Engineer: The target is the glycine cleavage system transcriptional repressor, with this sequence: MQQLVLTVLGQDRPGLVEELSSVILDHHGNWLASNLSHLAGKFAGIVQVEVAEEHLKELQDALQQSPHLEIRIESGDKLANDTPECLNLAITGNDRPGIVQELAAVIRHKGANITHLTSKQQSAPNWGSPLFSAVATVTLPAGMQRDVVIDALESITPDVIVDIES

The starting minibinder is: DPFTPEYLRRRQLATMAAIRARLAAGDRDAARRLYIRLLVLIKMYDIKGGDRAFYNEVLGFAEDYARNN

The two are predicted to dock like this:
């Protein structure tokens, strides 16, 4: 079995996941995992697919025929043997230029890694500035306590609030 | 969505209780940091369409804090 990672990008429209999954299924691929979103009128993300070697070229050729998605195909890694301890964080604060960079820099400085991040600016018309909010999955170095990362993030400014998402 | 009105209501209640506790312990710096956090929670609660009676209550608490600290 061969492991593939697809990156997809296109204009957001109905049926993109159904179309992509049909191509994969019809050409003997097995959809293993994905992380897909629409944002700002675009549809994008990654899909992990497994396929027998005898079907690999057929599947790759079919994927490249997609009329609605630009698809880049790369070989994938079969194993993530270790699951590092991960932490799901809910983060909010007053929005400002550079807030994502500040959060990411703190996390990196502690040796932790962001594996998933969603964020948005939220309009607050009755207030002087918008809010920033984010949900992040962070993997920790072995033996690191989760409070080390939370305390570091909240030390950026008093208006940053971090909670653990269960 | 972790930032539901229900979650924010509970978080505001917990933060107000923590502010009271820090003030009673004389830890003004911790109370001030919690007050700044409370303002962010109130703002989020407002934009999420939180209950108006509760919102006005918590806003009143924050205003009283600002007058006395």
């Amino acid at each position: 079995m061969q492991q593939l990672v697809l990156t997809v990008l296109g204009q957001d429209r109905p049926g993109l996941v159904e179309e992509l999954s049909s191509v994969i299924l019809d050409h003997h691929g097995n959809w293993l995992a994905s992380n897909l979103s629409h944002l700002a009128g675009k549809f994008a993300g990654i899909v992990q697919v497994e396929v027998a070697e005898e079907h690999l070229k057929e599947l790759q050729d079919a994927l490249q025929q997609s009329p609605h998605l630009e698809i880049r195909i790369e070989s994938g890694d079969k194993l993530a043997n270790d699951t590092p301890e991960c932490l799901n964080l809910a983060i909010t604060g007053n929005d400002r230029p550079g807030i994502v960079q500040e959060l990411a820099a703190v996390i990196r400085h502690k040796g932790a890694n962001i594996t998933h991040l969603t964020s948005k600016q939220q309009s607050a018309p009755n207030w002087g500035s918008p809010l920033f909010s984010a949900v992040a999955t962070v993997t920790l170095p072995a033996g690191m306590q989760r409070d080390v990362v939370i305390d570091a993030l909240e030390s950026i400014t008093p208006d940053v609030i971090v909670d653990i998402e269960s | 969505d972790p930032f539901t009105p229900e979650y924010l209501r509970r978080r505001q209640l917990a933060t107000m209780a923590a502010i009271r506790a820090r003030l009673a312990a004389g830890d003004r710096d911790a109370a001030r940091r919690l007050y700044i956090r409370l303002l962010v929670l109130i703002k989020m609660y407002d934009i999420k369409g939180g209950d108006r009676a509760f919102y006005n209550e918590v806003l009143g608490f924050a205003e009283d804090y600002a007058r006395n600290n």

Analyst: Every structure and outcome here is a prediction, and none rests on a measurement.

Engineer: The first trial puts R11→D + R37→Q into the binder. What happens?

Analyst: The modelled interaction gets weaker, so the starting design remains the baseline. Binder R11, in helix 1, forms a salt bridge with target D163, while R37, in helix 2, pairs with target E154 and rests against I161. Both positive charges go at once, and the variant cannot be placed reliably on the target, so the cost of each substitution is unknown.

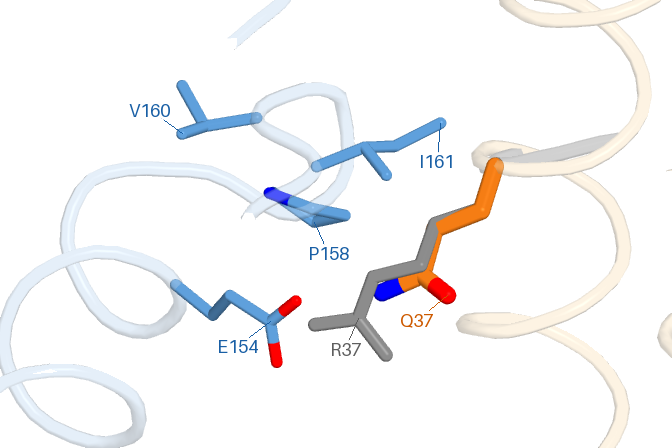
R37→Q overlaid on the earlier pose, with the old side chain gray, the new one orange and target residues E154, P158, V160 and I161 blue. In every panel, a dashed line is a polar contact in that particular model; some don't hold up in repeat predictions, and the text doesn't count them.

Engineer: What about R11→E alone?

Analyst: It is predicted to strengthen binding greatly, and this variant becomes the baseline. The salt bridge to target D163 disappears, and the glutamate finds no lasting partner. Meanwhile, binder P2 and F3 both gain contact with D163. Perhaps removing the arginine lets the binder's N-terminal loop settle against that strand, though the contacts do not fully explain so large a gain.

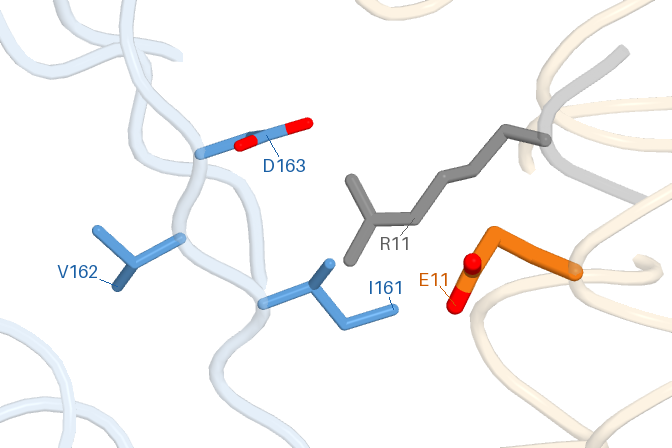
R11→E beside target I161, V162 and D163.

Engineer: How does R37→Y + Y55→D compare with that baseline?

Analyst: The pair is expected to hurt badly and is dropped. Tyrosine cannot reproduce binder R37's charge pairing with target E154. In helix 3, binder Y55 only grazes target W127, and aspartate replaces its ring with a short, charged group. No dependable bound arrangement emerges, so the missing salt bridge is only a possible cause.

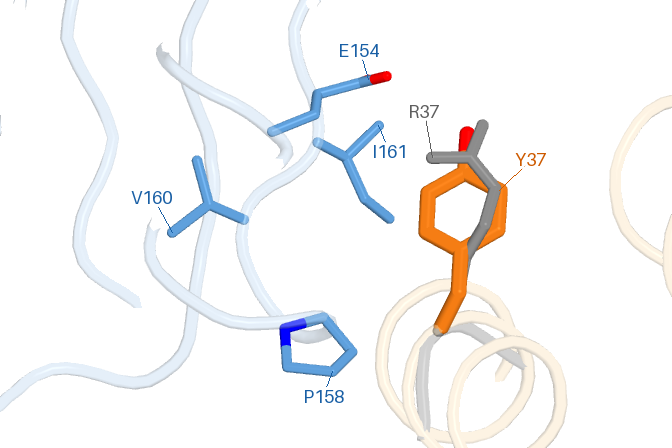
R37→Y superimposed on the earlier pose, near target E154, P158, V160 and I161.

Engineer: And Y7→R + K43→A?

Analyst: That is computed to be highly unfavorable. Binder Y7, in helix 1, hydrogen-bonds to target D163. Binder K43, in helix 2, hydrogen-bonds to target N94 and S129 and lies against A124, W127 and L131. Lysine suits such a site because it carries a polar tip on a long hydrocarbon stem, and alanine has neither. The variant's placement is uncertain, however, and either substitution could be responsible.

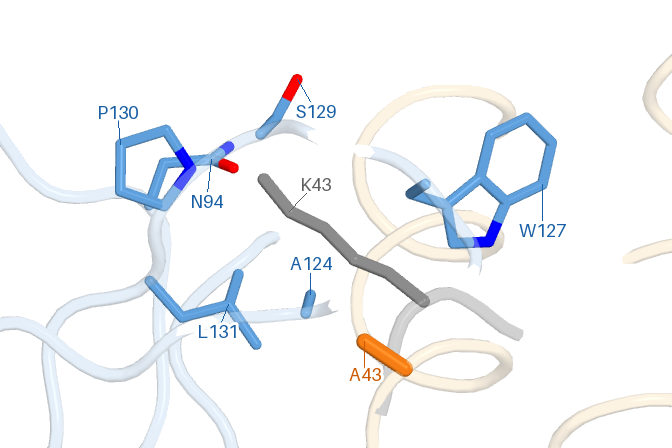
K43→A among target N94, A124, W127, S129 and L131.

Engineer: What does F3→M + L41→F do?

Analyst: It makes the modelled interaction much weaker. Binder F3 lies across target A90, I161 and D163, whereas methionine keeps only D163. Binder P2 also loses touch with target A90 and D163, and binder Y7 no longer packs against D163. In helix 2, position 41 meets target I161 with either side chain. The losses cluster near the binder's N-terminus, suggesting that F3's ring helps seat that end.

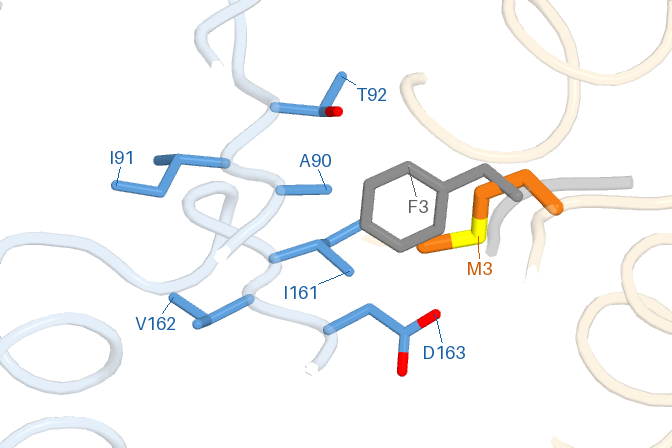
F3→M facing target A90, T92, I161 and D163.

Engineer: Next is V40→N + M44→L, both in helix 2. How does it fare?

Analyst: Binding is predicted to weaken sharply. Asparagine keeps the valine's contacts with target D159 and I161 and even adds a hydrogen bond to the D159 backbone. Leucine, though, only brushes target T92 and L131, where methionine sits snugly. The new bond may not repay the cost of burying a polar amide, or the branched leucine may lack the necessary reach.

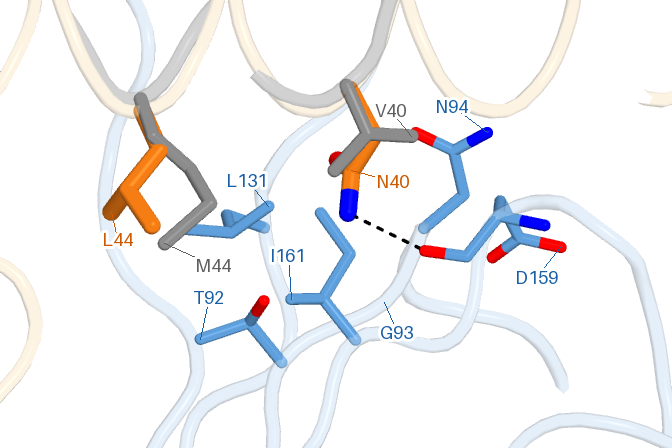
V40→N + M44→L with target T92, L131, D159 and I161.

Engineer: What comes of K43→F + I47→A?

Analyst: This trial is expected to hurt a great deal. Phenylalanine cannot supply the lysine's hydrogen bonds to target N94 and S129. A turn further along helix 2, alanine removes most of the side chain that touches target Q122, A124 and L131. Both losses are plausible causes, but there is no trustworthy model of the new complex to check them against.

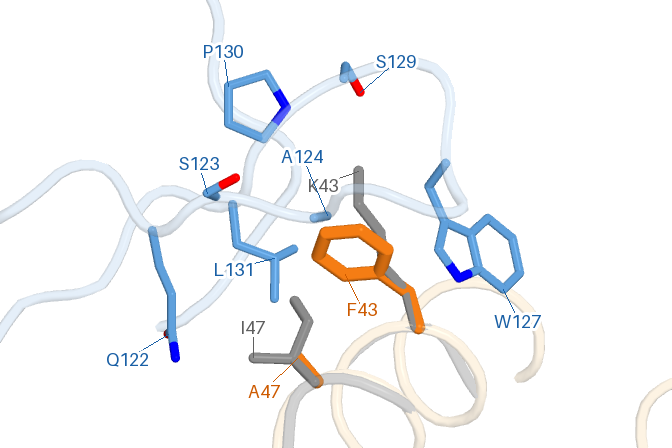
K43→F + I47→A overlaid on the earlier pose, beside target Q122, A124, W127, S129 and L131.

Engineer: And if the substitutions are V40→A + Y55→R?

Analyst: The computed effect is strongly unfavorable. Alanine offers less surface than valine for covering target D159 and I161, and arginine puts a charge where binder Y55 skims target W127. The variant has no well-defined position on the target, so poorer packing at binder position 40 is just an inference.

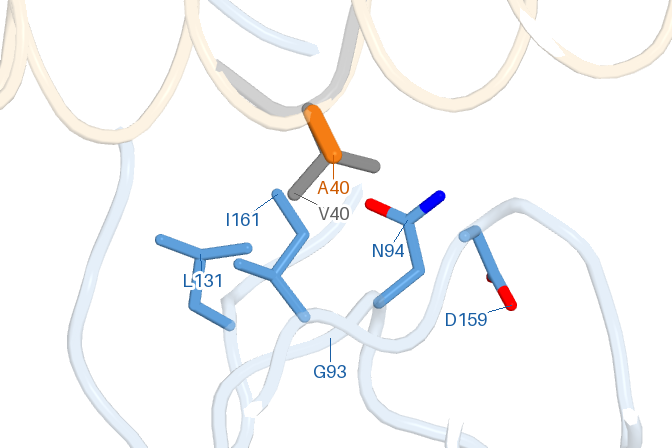
V40→A placed on the earlier pose, near target G93, L131, D159 and I161.

Engineer: How about P2→V + I42→L?

Analyst: The modelled interaction gets stronger, and both substitutions join R11→E in the baseline. In the N-terminal loop, proline's packing against target A90, D163 and E165 gives way to a backbone hydrogen bond from V2 to target E165. Unlike proline, valine has a backbone NH and no ring restricting it, which may permit that bond. In helix 2, leucine touches target W127 just as isoleucine does. The visible change is at position 2, but either substitution may contribute.

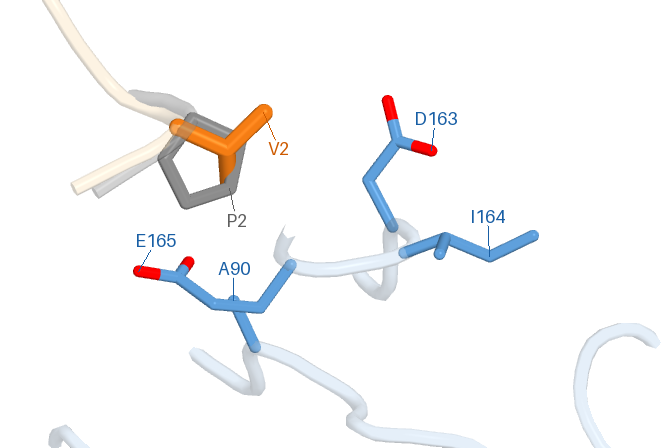
P2→V next to target A90, D163, I164 and E165.

Engineer: What is the effect of R37→V + L41→W?

Analyst: It is predicted to weaken binding substantially, so the baseline stays. Both new side chains still touch target I161, but the salt bridge to E154 is gone. Binder D1 and V2 also lose their backbone hydrogen bonds to target E165, although D1 is relieved of sitting near that like charge. Hydrophobic contact with I161 apparently does not make up for the lost polar interactions.

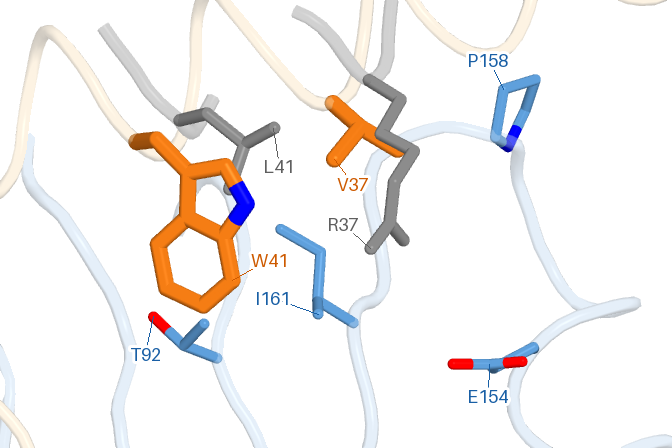
R37→V + L41→W alongside target T92, E154, P158 and I161.

Engineer: Where does V40→F + I47→V lead?

Analyst: This pair is expected to help, and both substitutions enter the baseline. Binder F40 keeps target D159 and I161 and extends to T92, G93, L131 and V160, spanning several strands. Binder V47 retains target A124 and L131 and picks up Q122. Elsewhere, binder F3 gains target T92 and V162, and binder E11 reaches I161. Some contacts lapse: binder D1's backbone bond to target E165, and those of binder R33 and I36 with target P158 and D159, respectively.

A reasonable reading is that the ring fills space that valine leaves open. That fits the earlier results with asparagine and alanine, although position 40 never changes alone.

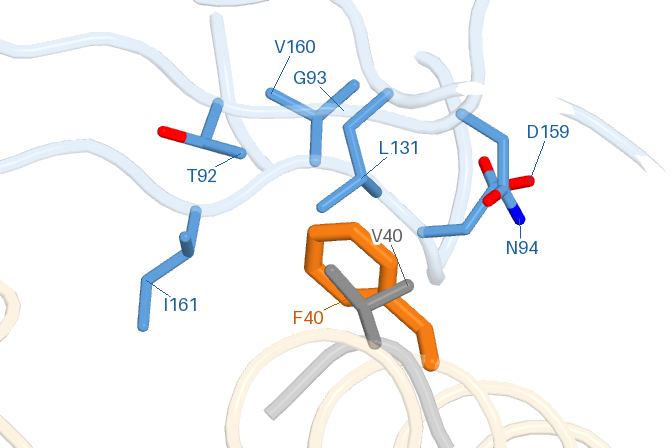
V40→F amid target T92, G93, L131, D159, V160 and I161.

Engineer: What does D1→R + R37→Y give?

Analyst: A far weaker modelled interaction, with no reliable docking arrangement. Binder D1 sits near the similarly charged target E165, so arginine might seem a natural fit. However, binder R37 now hydrogen-bonds to the backbone of target P158 and V160 as well as pairing with E154. Tyrosine cannot duplicate that network, and its loss may outweigh any relief at the N-terminus.

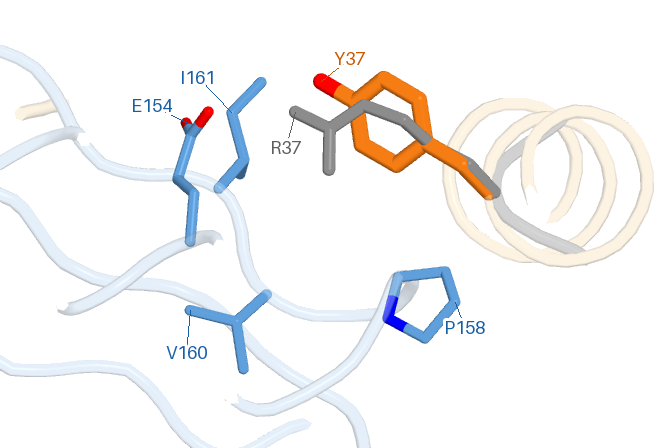
R37→Y overlaid on the earlier pose, with target E154, P158, V160 and I161.

Engineer: And Y7→H by itself?

Analyst: It is computed to be very unfavorable, and here the cost belongs to a single substitution. Histidine still rests against target D163 but loses the hydrogen bond. The other shifts look mild: binder V2 gains contact with target E165, and binder D1 moves away from that charge. The likely explanation is that tyrosine's hydroxyl reaches the aspartate where the shorter histidine cannot.

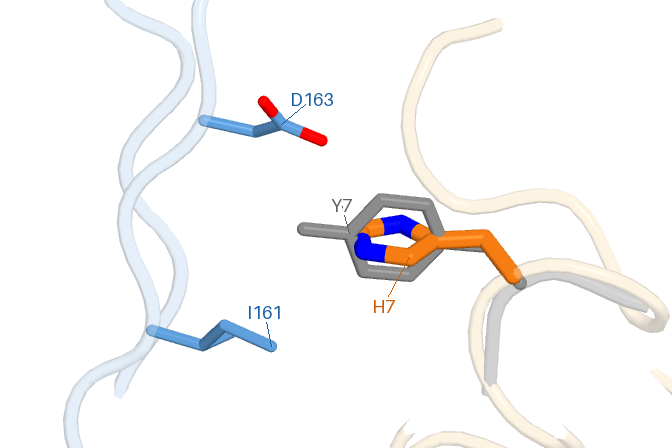
Y7→H beside target I161 and D163.

Engineer: How does E11→Y + D46→L turn out?

Analyst: Predicted binding falls steeply. In the baseline, binder E11 touches target I161, and binder D46, in helix 2, hydrogen-bonds to N126 and W127 in a target loop. Leucine's side chain cannot form those bonds, and tyrosine adds bulk at position 11. The modelled complex is too uncertain to show which matters more.

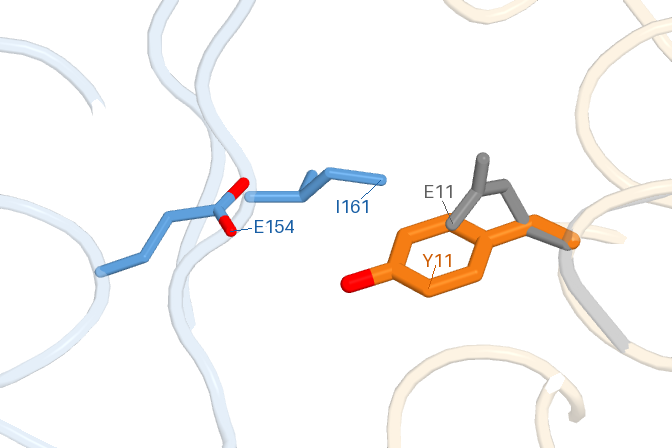
E11→Y superimposed on the earlier pose, near target E154 and I161.

Engineer: What about the neighboring pair L42→A + K43→N?

Analyst: The modelled interaction gets weaker. Alanine loses the leucine's steady contact with target W127. Asparagine keeps a hydrogen bond to the target S129 backbone and touches G128, but gives up the lysine's other partners, including N94 and L131. Around target W127, binder D46 loses its hydrogen bond, while binder Y55 gains one and L59 comes into contact. These replacements seem insufficient to offset the shorter side chains.

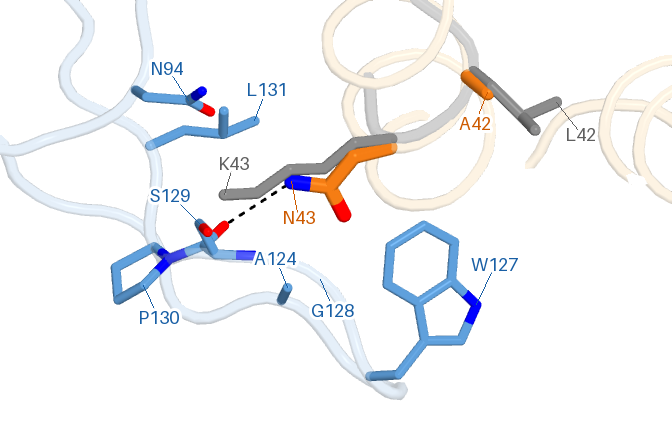
L42→A + K43→N with target N94, W127, G128, S129 and L131.

Engineer: What follows from F3→K + E11→F?

Analyst: They are expected to hurt considerably. Binder F3 covers target A90, I91, T92, I161, V162 and D163, of which lysine retains only I161. Phenylalanine at position 11 makes no consistent contact. Binder V2 and L41 gain some packing, but Y7 and M44 lose some, and D46 loses its bond to target W127. As with methionine, a flexible chain at position 3 appears to cover these strands less well than a flat ring.

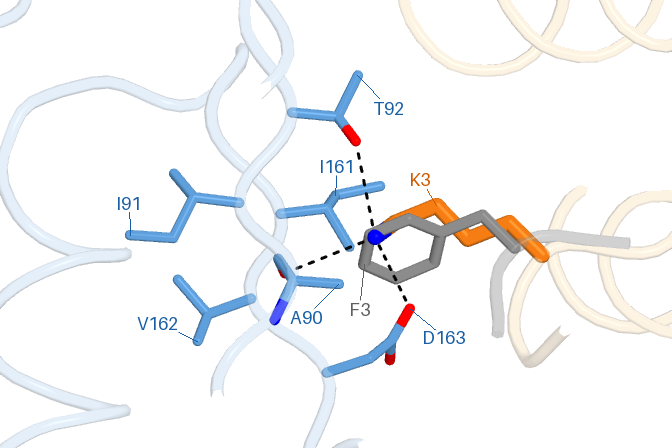
F3→K opposite target A90, I91, T92, I161, V162 and D163.

Engineer: And I36→Y + R37→F?

Analyst: That combination is predicted to weaken binding greatly. Both original helix 2 residues lean on target P158. Phenylalanine cannot make the arginine's salt bridge to target E154 or its hydrogen bonds to the target backbone, and adjacent rings might crowd the loop. The variant's position is unresolved, so this remains chemical reasoning.

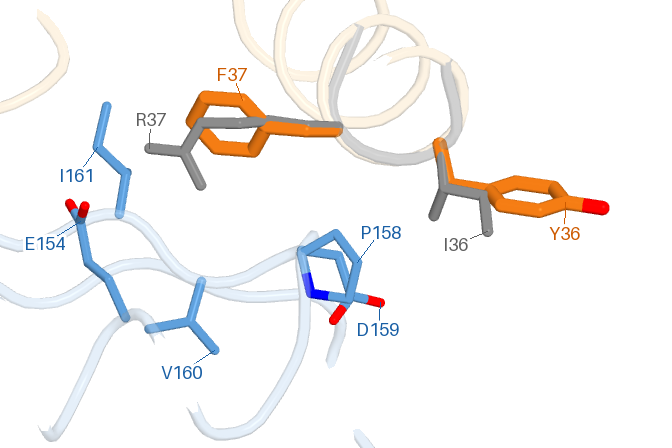
I36→Y + R37→F overlaid on the earlier pose, beside target E154, P158, D159 and V160.

Engineer: Which design comes out best overall?

Analyst: The baseline carrying P2→V + R11→E + V40→F + I42→L + I47→V. It is predicted to bind much more strongly than the starting design, and its interface is modelled with confidence. Its sequence is: DVFTPEYLRREQLATMAAIRARLAAGDRDAARRLYIRLLFLLKMYDVKGGDRAFYNEVLGFAEDYARNN

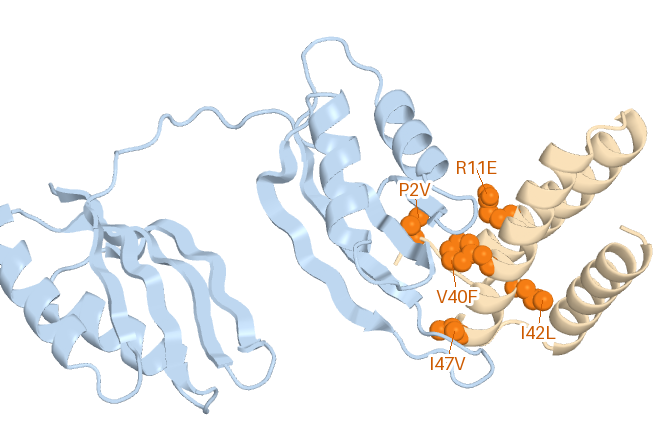
The whole final complex, with the target pale blue, the binder pale orange and the side chains that differ from the start as orange spheres.

Engineer: So what does this target want from a binder?

Analyst: The predictions favor aromatic rings at binder positions 3 and 40, covering the target strands around T92 and I161, with M44 packed alongside. Around these they favor polar side chains with enough reach: Y7 for target D163, R37 for target E154 and the nearby backbone, and K43 for target N94 and S129. Binder L42 and D46 meet target W127 through packing and hydrogen bonding, respectively, while a branched hydrophobic residue at 47 covers target A124 and L131. At binder position 11, glutamate is preferred to arginine despite the lost salt bridge.

The predictions argue against histidine at 7, flexible chains at 3, small or polar residues at 40, and giving up R37 or K43. Only R11→E and Y7→H are seen in isolation, so the other preferences are inferred from paired substitutions and their contacts.